# Nanobody mutations against a phage tail assembly protein

Phage tail assembly protein, the target: MENKKQNTAAEESGNIFAVAEKQDEATANDGVFTLHLTRPLEHEGKSYSDLTFDFDSLSGSDSLAIERELQMLGHTVIVANFDSEYLIRVCVKACTEPLGIDALGKLSIRDFNRLRNTVRGFLSRKE

Starting nanobody, numbered sequentially along the chain: DVQLVESGGGLVQPGGSLRLSCAASESSIYGLMMAWYRQGPGEQRELVAVITTAGITKYADSVKGRFTISRDNAKNMVYLLMSNLRPEDTAVYYCNRYGATPWGQGTQVTVSS

Predicted structure:
């Protein structure tokens, strides 16, 4: 009974976090992902509470372009779906706002990791 | 926030040369990695060249040996010297801090006989 109460309390205290993650995943399953920021992103005089990414707008040409850019800069992409430089550039291309690497780099580490995990899930998702 | 204006584009024959200029205002480019990008008709914008404050440069394979990026930190300027131009170099060329938004209007380069 004590373990069940602790598990229930941990599950309830984790439910908000788990619900937020499920909402993000459901949005990503539609090809459009909305990241609800845990703190506002300030960039170029604008404040963002949400960011929207259209991953279905990208093609293999986008992936190859990212790899060419990274190779030009001296970064070899070995496993793209686990390469943060690759993944953040996928997000830049998919972002519906005019936000580059400099802007997305200002995300809290929590929000950045949520974005990175979502794009990785999208890239490995089976239909 | 740095404001950037590109200029120096134009019509040139294959094999010709152009020098693009990027004038920065409102802020110094010192300490920033600066870049030239281009976007051809119906194509995505691509990175062409980068230069660090210390003058380290890197180039896309398609332009190596033909293009030279340079900077003048005191004049707050970035340049792209383009030599031996080819029709595939036809594009709008943009200057920016690497990885940054927003984009300027760019300067059109057209290489055609």
């Amino acid at each position: 009974m004590e373990n069940k109460k602790q598990n229930t309390a941990a599950e309830e205290s984790g439910n908000i976090f788990a619900v937020a993650e499920k909402q993000d995943e459901a949005t990503a399953n539609d090809g459009v992902f909305t990241l609800h920021l845990t703190r506002p992103l300030e960039h170029e005089g604008k404040s963002y509470s949400d960011l929207t990414f259209d991953f279905d707008s990208l093609s293999g040409s986008d992936s190859l372009a990212i790899e060419r850019e990274l190779q030009m800069l001296g970064h070899t992409v070995i496993v793209a779906n686990f390469d943060s430089e690759y993944l953040i550039r996928v997000c830049v291309k998919a972002c519906t706002e005019p936000l580059g690497i400099d802007a997305l780099g200002k995300l809290s580490i929590r929000d950045f990791n949520r974005l990175r995990n979502t794009v990785r899930g999208f890239l490995s998702r089976k239909e | 926030d740095v404001q950037l204006v590109e200029s120096g584009g134009g019509l040139v024959q294959p094999g010709g040369s152009l020098r693009l200029s990027c004038a920065a205002s409102e802020s110094s480019i010192y300490g920033l990695m600066m870049a030239w990008y281009r976007q051809g008709p119906g194509e995505q914008r691509e990175l062409v060249a980068v230069i660090t404050t210390a003058g380290i440069t890197k180039y896309a394979d398609s332009v190596k040996g033909r293009f030279t990026i340079s900077r003048d930190n005191a004049k707050n300027m970035v340049y792209l010297l383009m030599s031996n131009l080819r029709p595939e170099d036809t594009a709008v060329y943009y200057c920016n801090r690497y990885g940054a938004t927003p984009w300027g209007q760019g300067t059109q380069v057209t290489v055609s006989s």

All structures and binding effects here are computed, not measured, and may be mistaken.

## 1. Y59→W and G99→T

In the starting nanobody, the initial baseline, CDR2 residue Y59 grazes target M72, while CDR3 residue G99 forms backbone hydrogen bonds with the backbone of target I101 and D102. With both mutated, predicted binding is greatly reduced. No reliable pose emerges. A branched threonine may crowd the paired backbones, although the tryptophan could also be responsible.

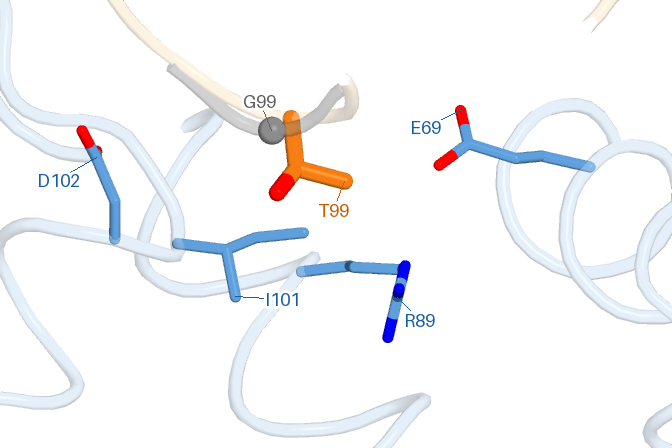
G99→T overlaid on the baseline pose near target E69, R89, I101 and D102, with the old side chain gray, the new orange and target residues blue. These views use one predicted model apiece and draw its polar contacts as dashes; the description keeps to bonds found in a majority of the models.

## 2. Y98→V and P102→S

CDR3 residue Y98 hydrogen-bonds to target E69 and R89 and packs against E69, L73 and I101, all in helices. Binder P102 rests on target E44. Predicted binding is sharply reduced, and the design cannot be placed with confidence. Valine lacks tyrosine's reach and hydroxyl, while serine may loosen a loop that proline stiffens.

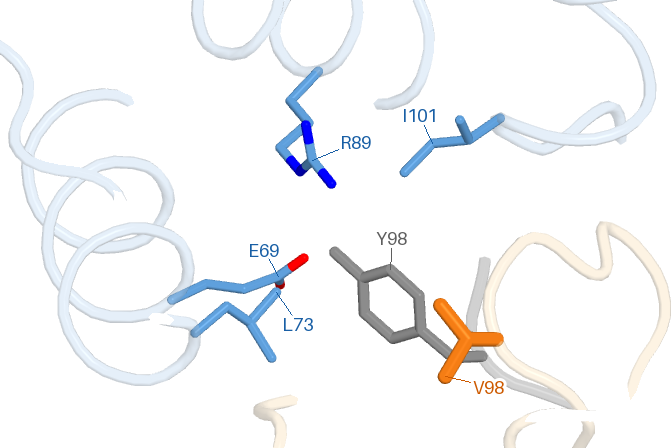
Y98→V overlaid on the baseline pose beside target E69, L73, R89 and I101.

## 3. Y98→F and G99→K

These mutations remove the hydroxyl from binder Y98, which bonds to target E69 and R89, and add a long, charged side chain at the backbone-pairing G99. Predicted binding is reduced. The nanobody docks differently, with F98 against target T96 and E97, and K99 hydrogen-bonded to the backbone of target V92, C95 and E97. These contacts apparently cannot replace the original ones.

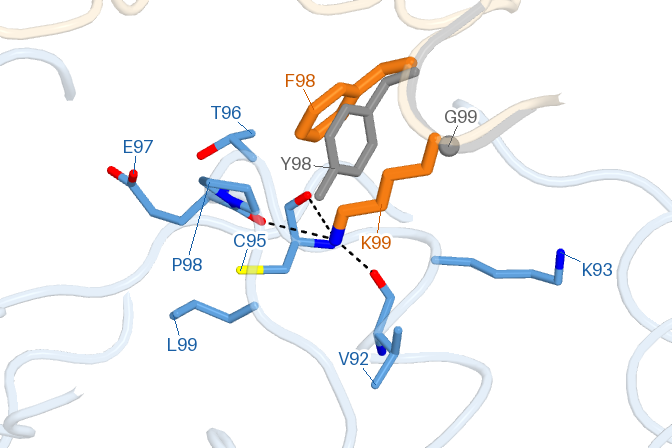
Y98→F and G99→K, with the old binder overlaid on the new pose, near target V92, K93 and C95 to L99.

## 4. A100→S and T101→D

In CDR3, A100 lies against target D102. Binder T101 packs on target loop residues P98 and L99 and hydrogen-bonds to the backbone of P98 and G100. The pair leaves predicted binding much reduced, with no dependable pose. Aspartate plausibly suits this nonpolar loop poorly, though its effect is not separated from the serine's.

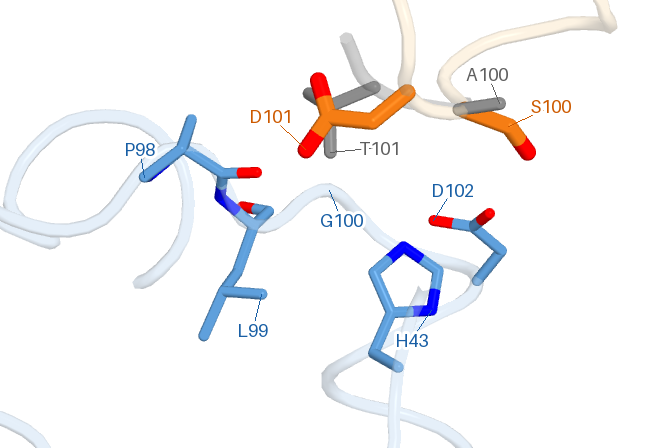
T101→D and A100→S overlaid on the baseline pose near target H43, P98, L99, G100 and D102.

## 5. V50→T

CDR2 residue V50 packs against target L73, and threonine keeps its shape while exchanging a methyl for a hydroxyl. Predicted binding is improved, so T50 enters the baseline. It only brushes target M72 and L73, and these contacts do not explain the gain.

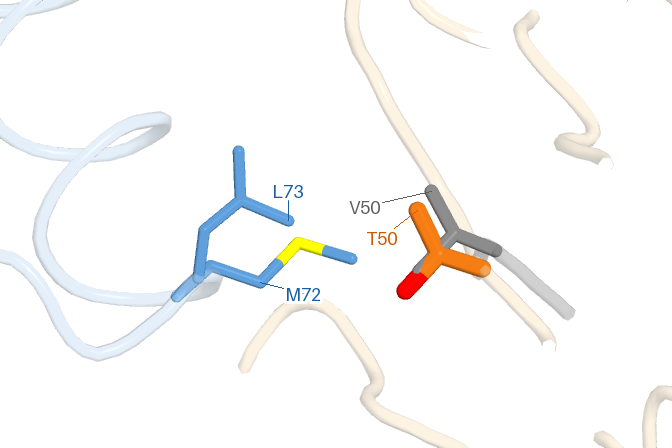
V50→T beside target M72 and L73.

## 6. Y98→P and G99→N

Binder Y98 bridges target E69 and R89, and G99 pairs with the backbone of target I101 and D102. This design has reduced predicted binding. The pose shifts: binder P98 packs on target L73, and N99 only skims L73, R89 and I101. Framework residue Q44 trades its hydrogen bonds to target D62 and K93 for ones to the V92 and E97 backbone. Losing the CDR3 hydrogen bonds probably frees the nanobody to slide.

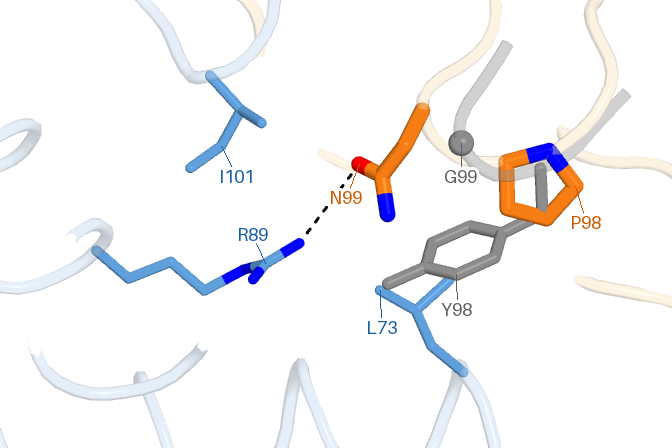
Y98→P and G99→N, with the old binder overlaid on the new pose, near target L73, R89 and I101.

## 7. R97→Q and Y98→I

CDR3 residue R97 forms a salt bridge with target D102, next to binder Y98 and its bonds to target E69 and R89. Replacing both leaves predicted binding far below the baseline. No convincing pose is found, perhaps because glutamine has no charge and isoleucine has no hydrogen-bonding side chain.

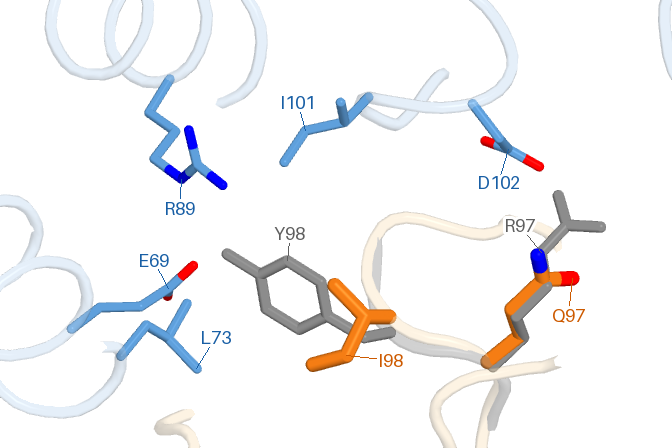
Y98→I and R97→Q overlaid on the baseline pose near target E69, L73, R89, I101 and D102.

## 8. R97→Y

Here binder R97, the salt-bridge partner of target D102, is mutated alone. Predicted binding is greatly reduced, and the pose becomes uncertain. Both neutral replacements, tyrosine and glutamine, are consistent with a need for a long, positive side chain facing this acidic part of the target.

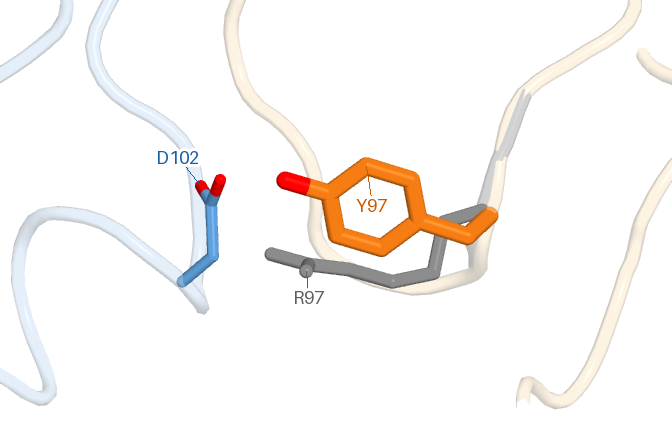
R97→Y overlaid on the baseline pose near target D102.

## 9. Y98→P and A100→S

Binder Y98 packs among target E69, L73 and I101, whereas A100 now makes only slight contact with target D102. A large reduction in predicted binding follows, with no trustworthy pose. Proline is the likelier cause, since it removes the aromatic ring and hydroxyl and constrains the CDR3 backbone.

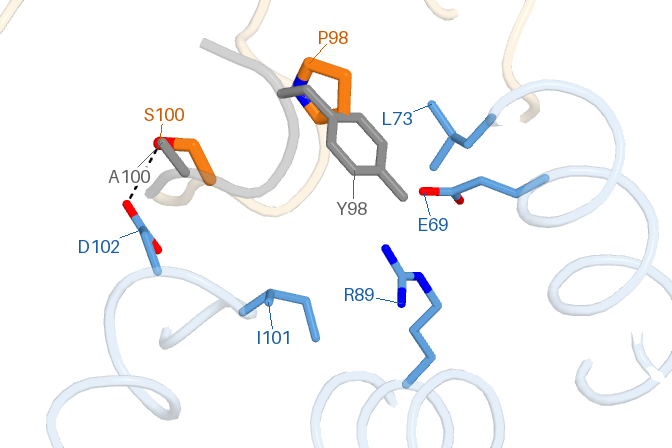
Y98→P and A100→S with target E69, L73, R89, I101 and D102.

## 10. L32→K and T101→L

CDR1 residue L32 has no persistent target contact. In the current baseline, binder T101 packs on target P98, L99 and G100 and hydrogen-bonds to H43, D102 and the P98 and G100 backbone. Together the mutations give improved predicted binding, and both are carried forward.

Binder K32 also stays clear of the target, while L101 keeps the loop packing without the hydrogen bonds. Binder Q44 gains packing on target S61 and A65 but loses its bond to K93, and binder G99 loses its bond to target D102. Leucine may better match the nonpolar loop, but an indirect contribution from lysine cannot be excluded.

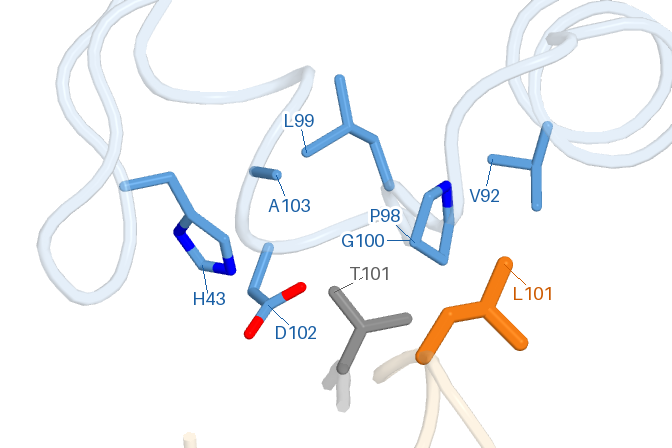
T101→L among target H43, V92, P98, L99, G100, D102 and A103.

## 11. T50→I and Y98→D

Binder T50 lightly touches target M72 and L73, and Y98 hydrogen-bonds to target E69 and R89. Predicted binding is strongly reduced, leaving no credible pose. Aspartate is probably too short to fill the tyrosine's site and may be repelled by target E69. The isoleucine's share is unknown.

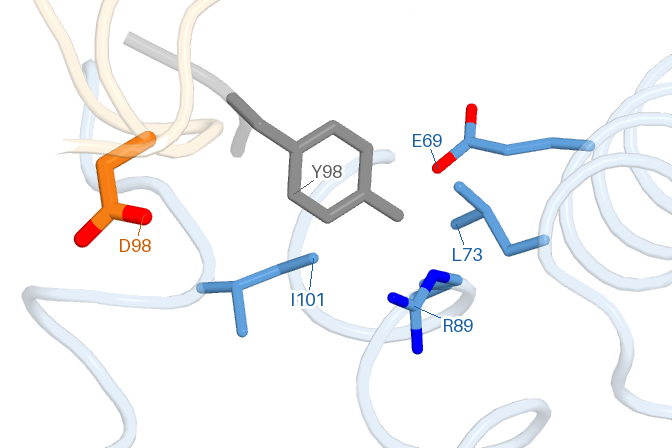
Y98→D overlaid on the baseline pose near target E69, L73, R89 and I101.

## 12. K58→V and L101→G

CDR2 residue K58 hydrogen-bonds to the backbone of target L73, while binder L101 covers target P98, L99 and G100. The result is reduced predicted binding. Binder V58 packs on target M72, G101 makes a backbone bond to target H43, and G99 regains its bond to target D102. However, binder Q44 no longer packs on target S61, D62 and A65. The lost lysine bond and lost leucine packing could each contribute.

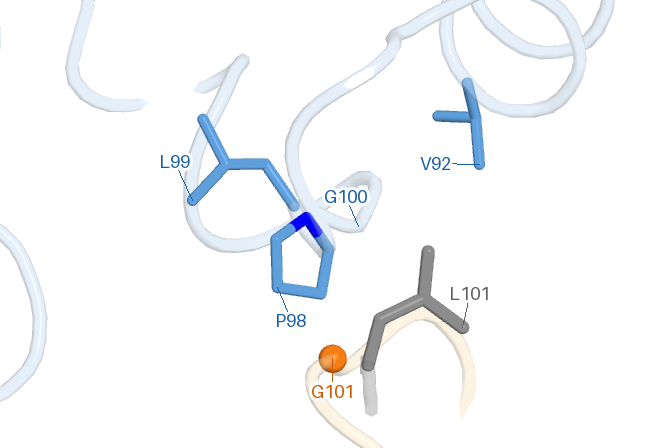
L101→G beside target V92, P98, L99 and G100.

## 13. L101→F

Binder L101, lying on target P98, L99 and G100, becomes a larger aromatic residue. Relative to the baseline, predicted binding is reduced. F101 retains those contacts and reaches target V92, but binder Q44 loses packing on target D62 and A65. The rigid ring may gain local contact at the expense of the framework's fit.

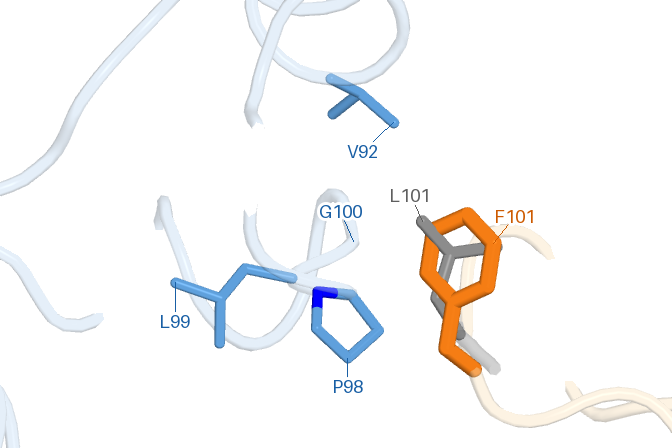
L101→F beside target V92, P98, L99 and G100.

## 14. A54→I and A100→S

CDR2 residue A54 makes no lasting target contact, and binder A100 just reaches target G100 and D102. Predicted binding is improved, and the baseline takes both mutations.

Binder I54 remains off the interface, but S100 hydrogen-bonds to target D102. The bonds from binder Q44 to target K93 and from binder G99 to target D102 also return. Serine's small hydroxyl offers a plausible explanation, though it is not tested alone. Its presence here suggests that the partner mutations drive the losses in designs 4 and 9.

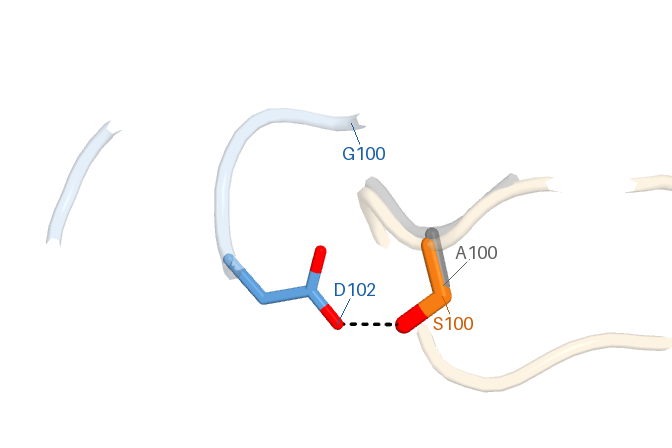
A100→S beside target G100 and D102.

## 15. Y98→P and P102→L

Binder Y98 still links target E69 and R89, and binder P102 now rests on target P98. With these mutations, predicted binding is heavily reduced and no pose is well supported. Losing the tyrosine may be enough, although moving a proline along CDR3 could also reshape the loop.

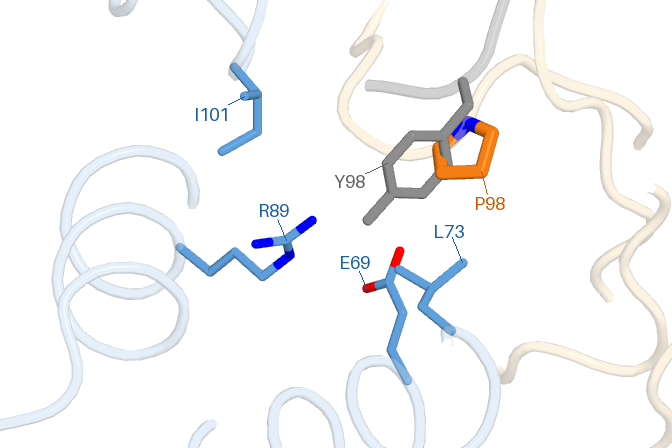
Y98→P with target E69, L73, R89 and I101.

## 16. Y98→F

This single mutation keeps the ring of binder Y98, which packs on target E69, L73 and I101, and removes the hydroxyl that bonds to E69 and R89. Predicted binding is greatly reduced, without a reliable pose. The hydroxyl therefore appears central, consistent with the losses in every design that replaces Y98. Why the same mutation costs less alongside G99→K in design 3 is unclear, though that design docks differently.

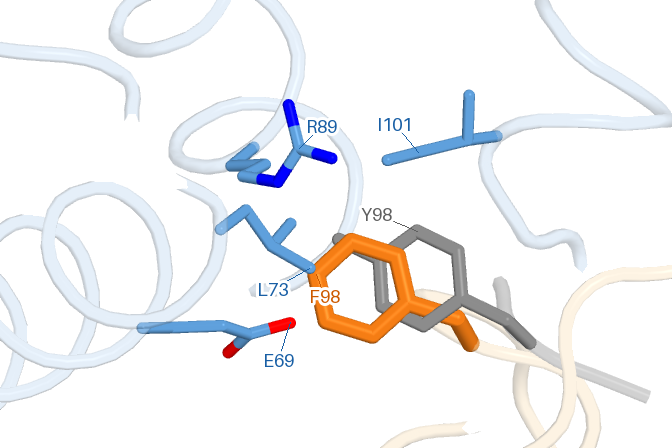
Y98→F with target E69, L73, R89 and I101.

## What the target favors

Design 14 is the best overall, carrying L32→K, V50→T, A54→I, A100→S and T101→L. Its predicted binding is greatly improved over the start, and its modelled interface is moderately confident.

Final nanobody: DVQLVESGGGLVQPGGSLRLSCAASESSIYGKMMAWYRQGPGEQRELVATITTIGITKYADSVKGRFTISRDNAKNMVYLLMSNLRPEDTAVYYCNRYGSLPWGQGTQVTVSS

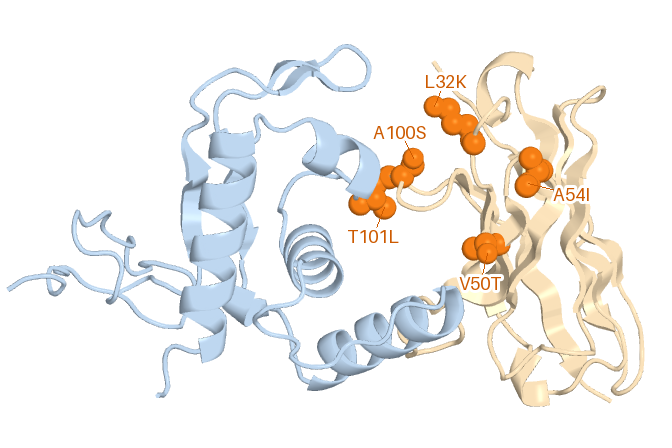
The whole final complex, with the target pale blue, the binder pale orange and side chains that differ from the start as orange spheres.

The predictions favor an interface centered on CDR3. Binder position 98 calls for tyrosine, with its ring against target E69, L73 and I101 and its hydroxyl between E69 and R89. Arginine is favored at binder 97, where its salt bridge is to target D102 initially and to E44 in the final model. Glycine at binder 99 suits backbone pairing with target I101 and D102, although it is never mutated alone. A small hydrogen-bond donor at binder 100 suits target D102, and a medium-sized aliphatic residue at binder 101 suits the target's P98–G100 loop, where binder P102 also rests.

Outside CDR3, the models retain polar Q44 against target S61, D62 and K93, nonpolar L47 against target E69, M72 and L73, and K58 bonded to the target L73 backbone. They prefer threonine to valine at binder 50, while the value of binder K32 and I54 is unresolved. They argue against replacing binder Y98, neutralizing R97 or placing phenylalanine at 101 and, less directly, against enlarging G99 or putting glycine or aspartate at 101.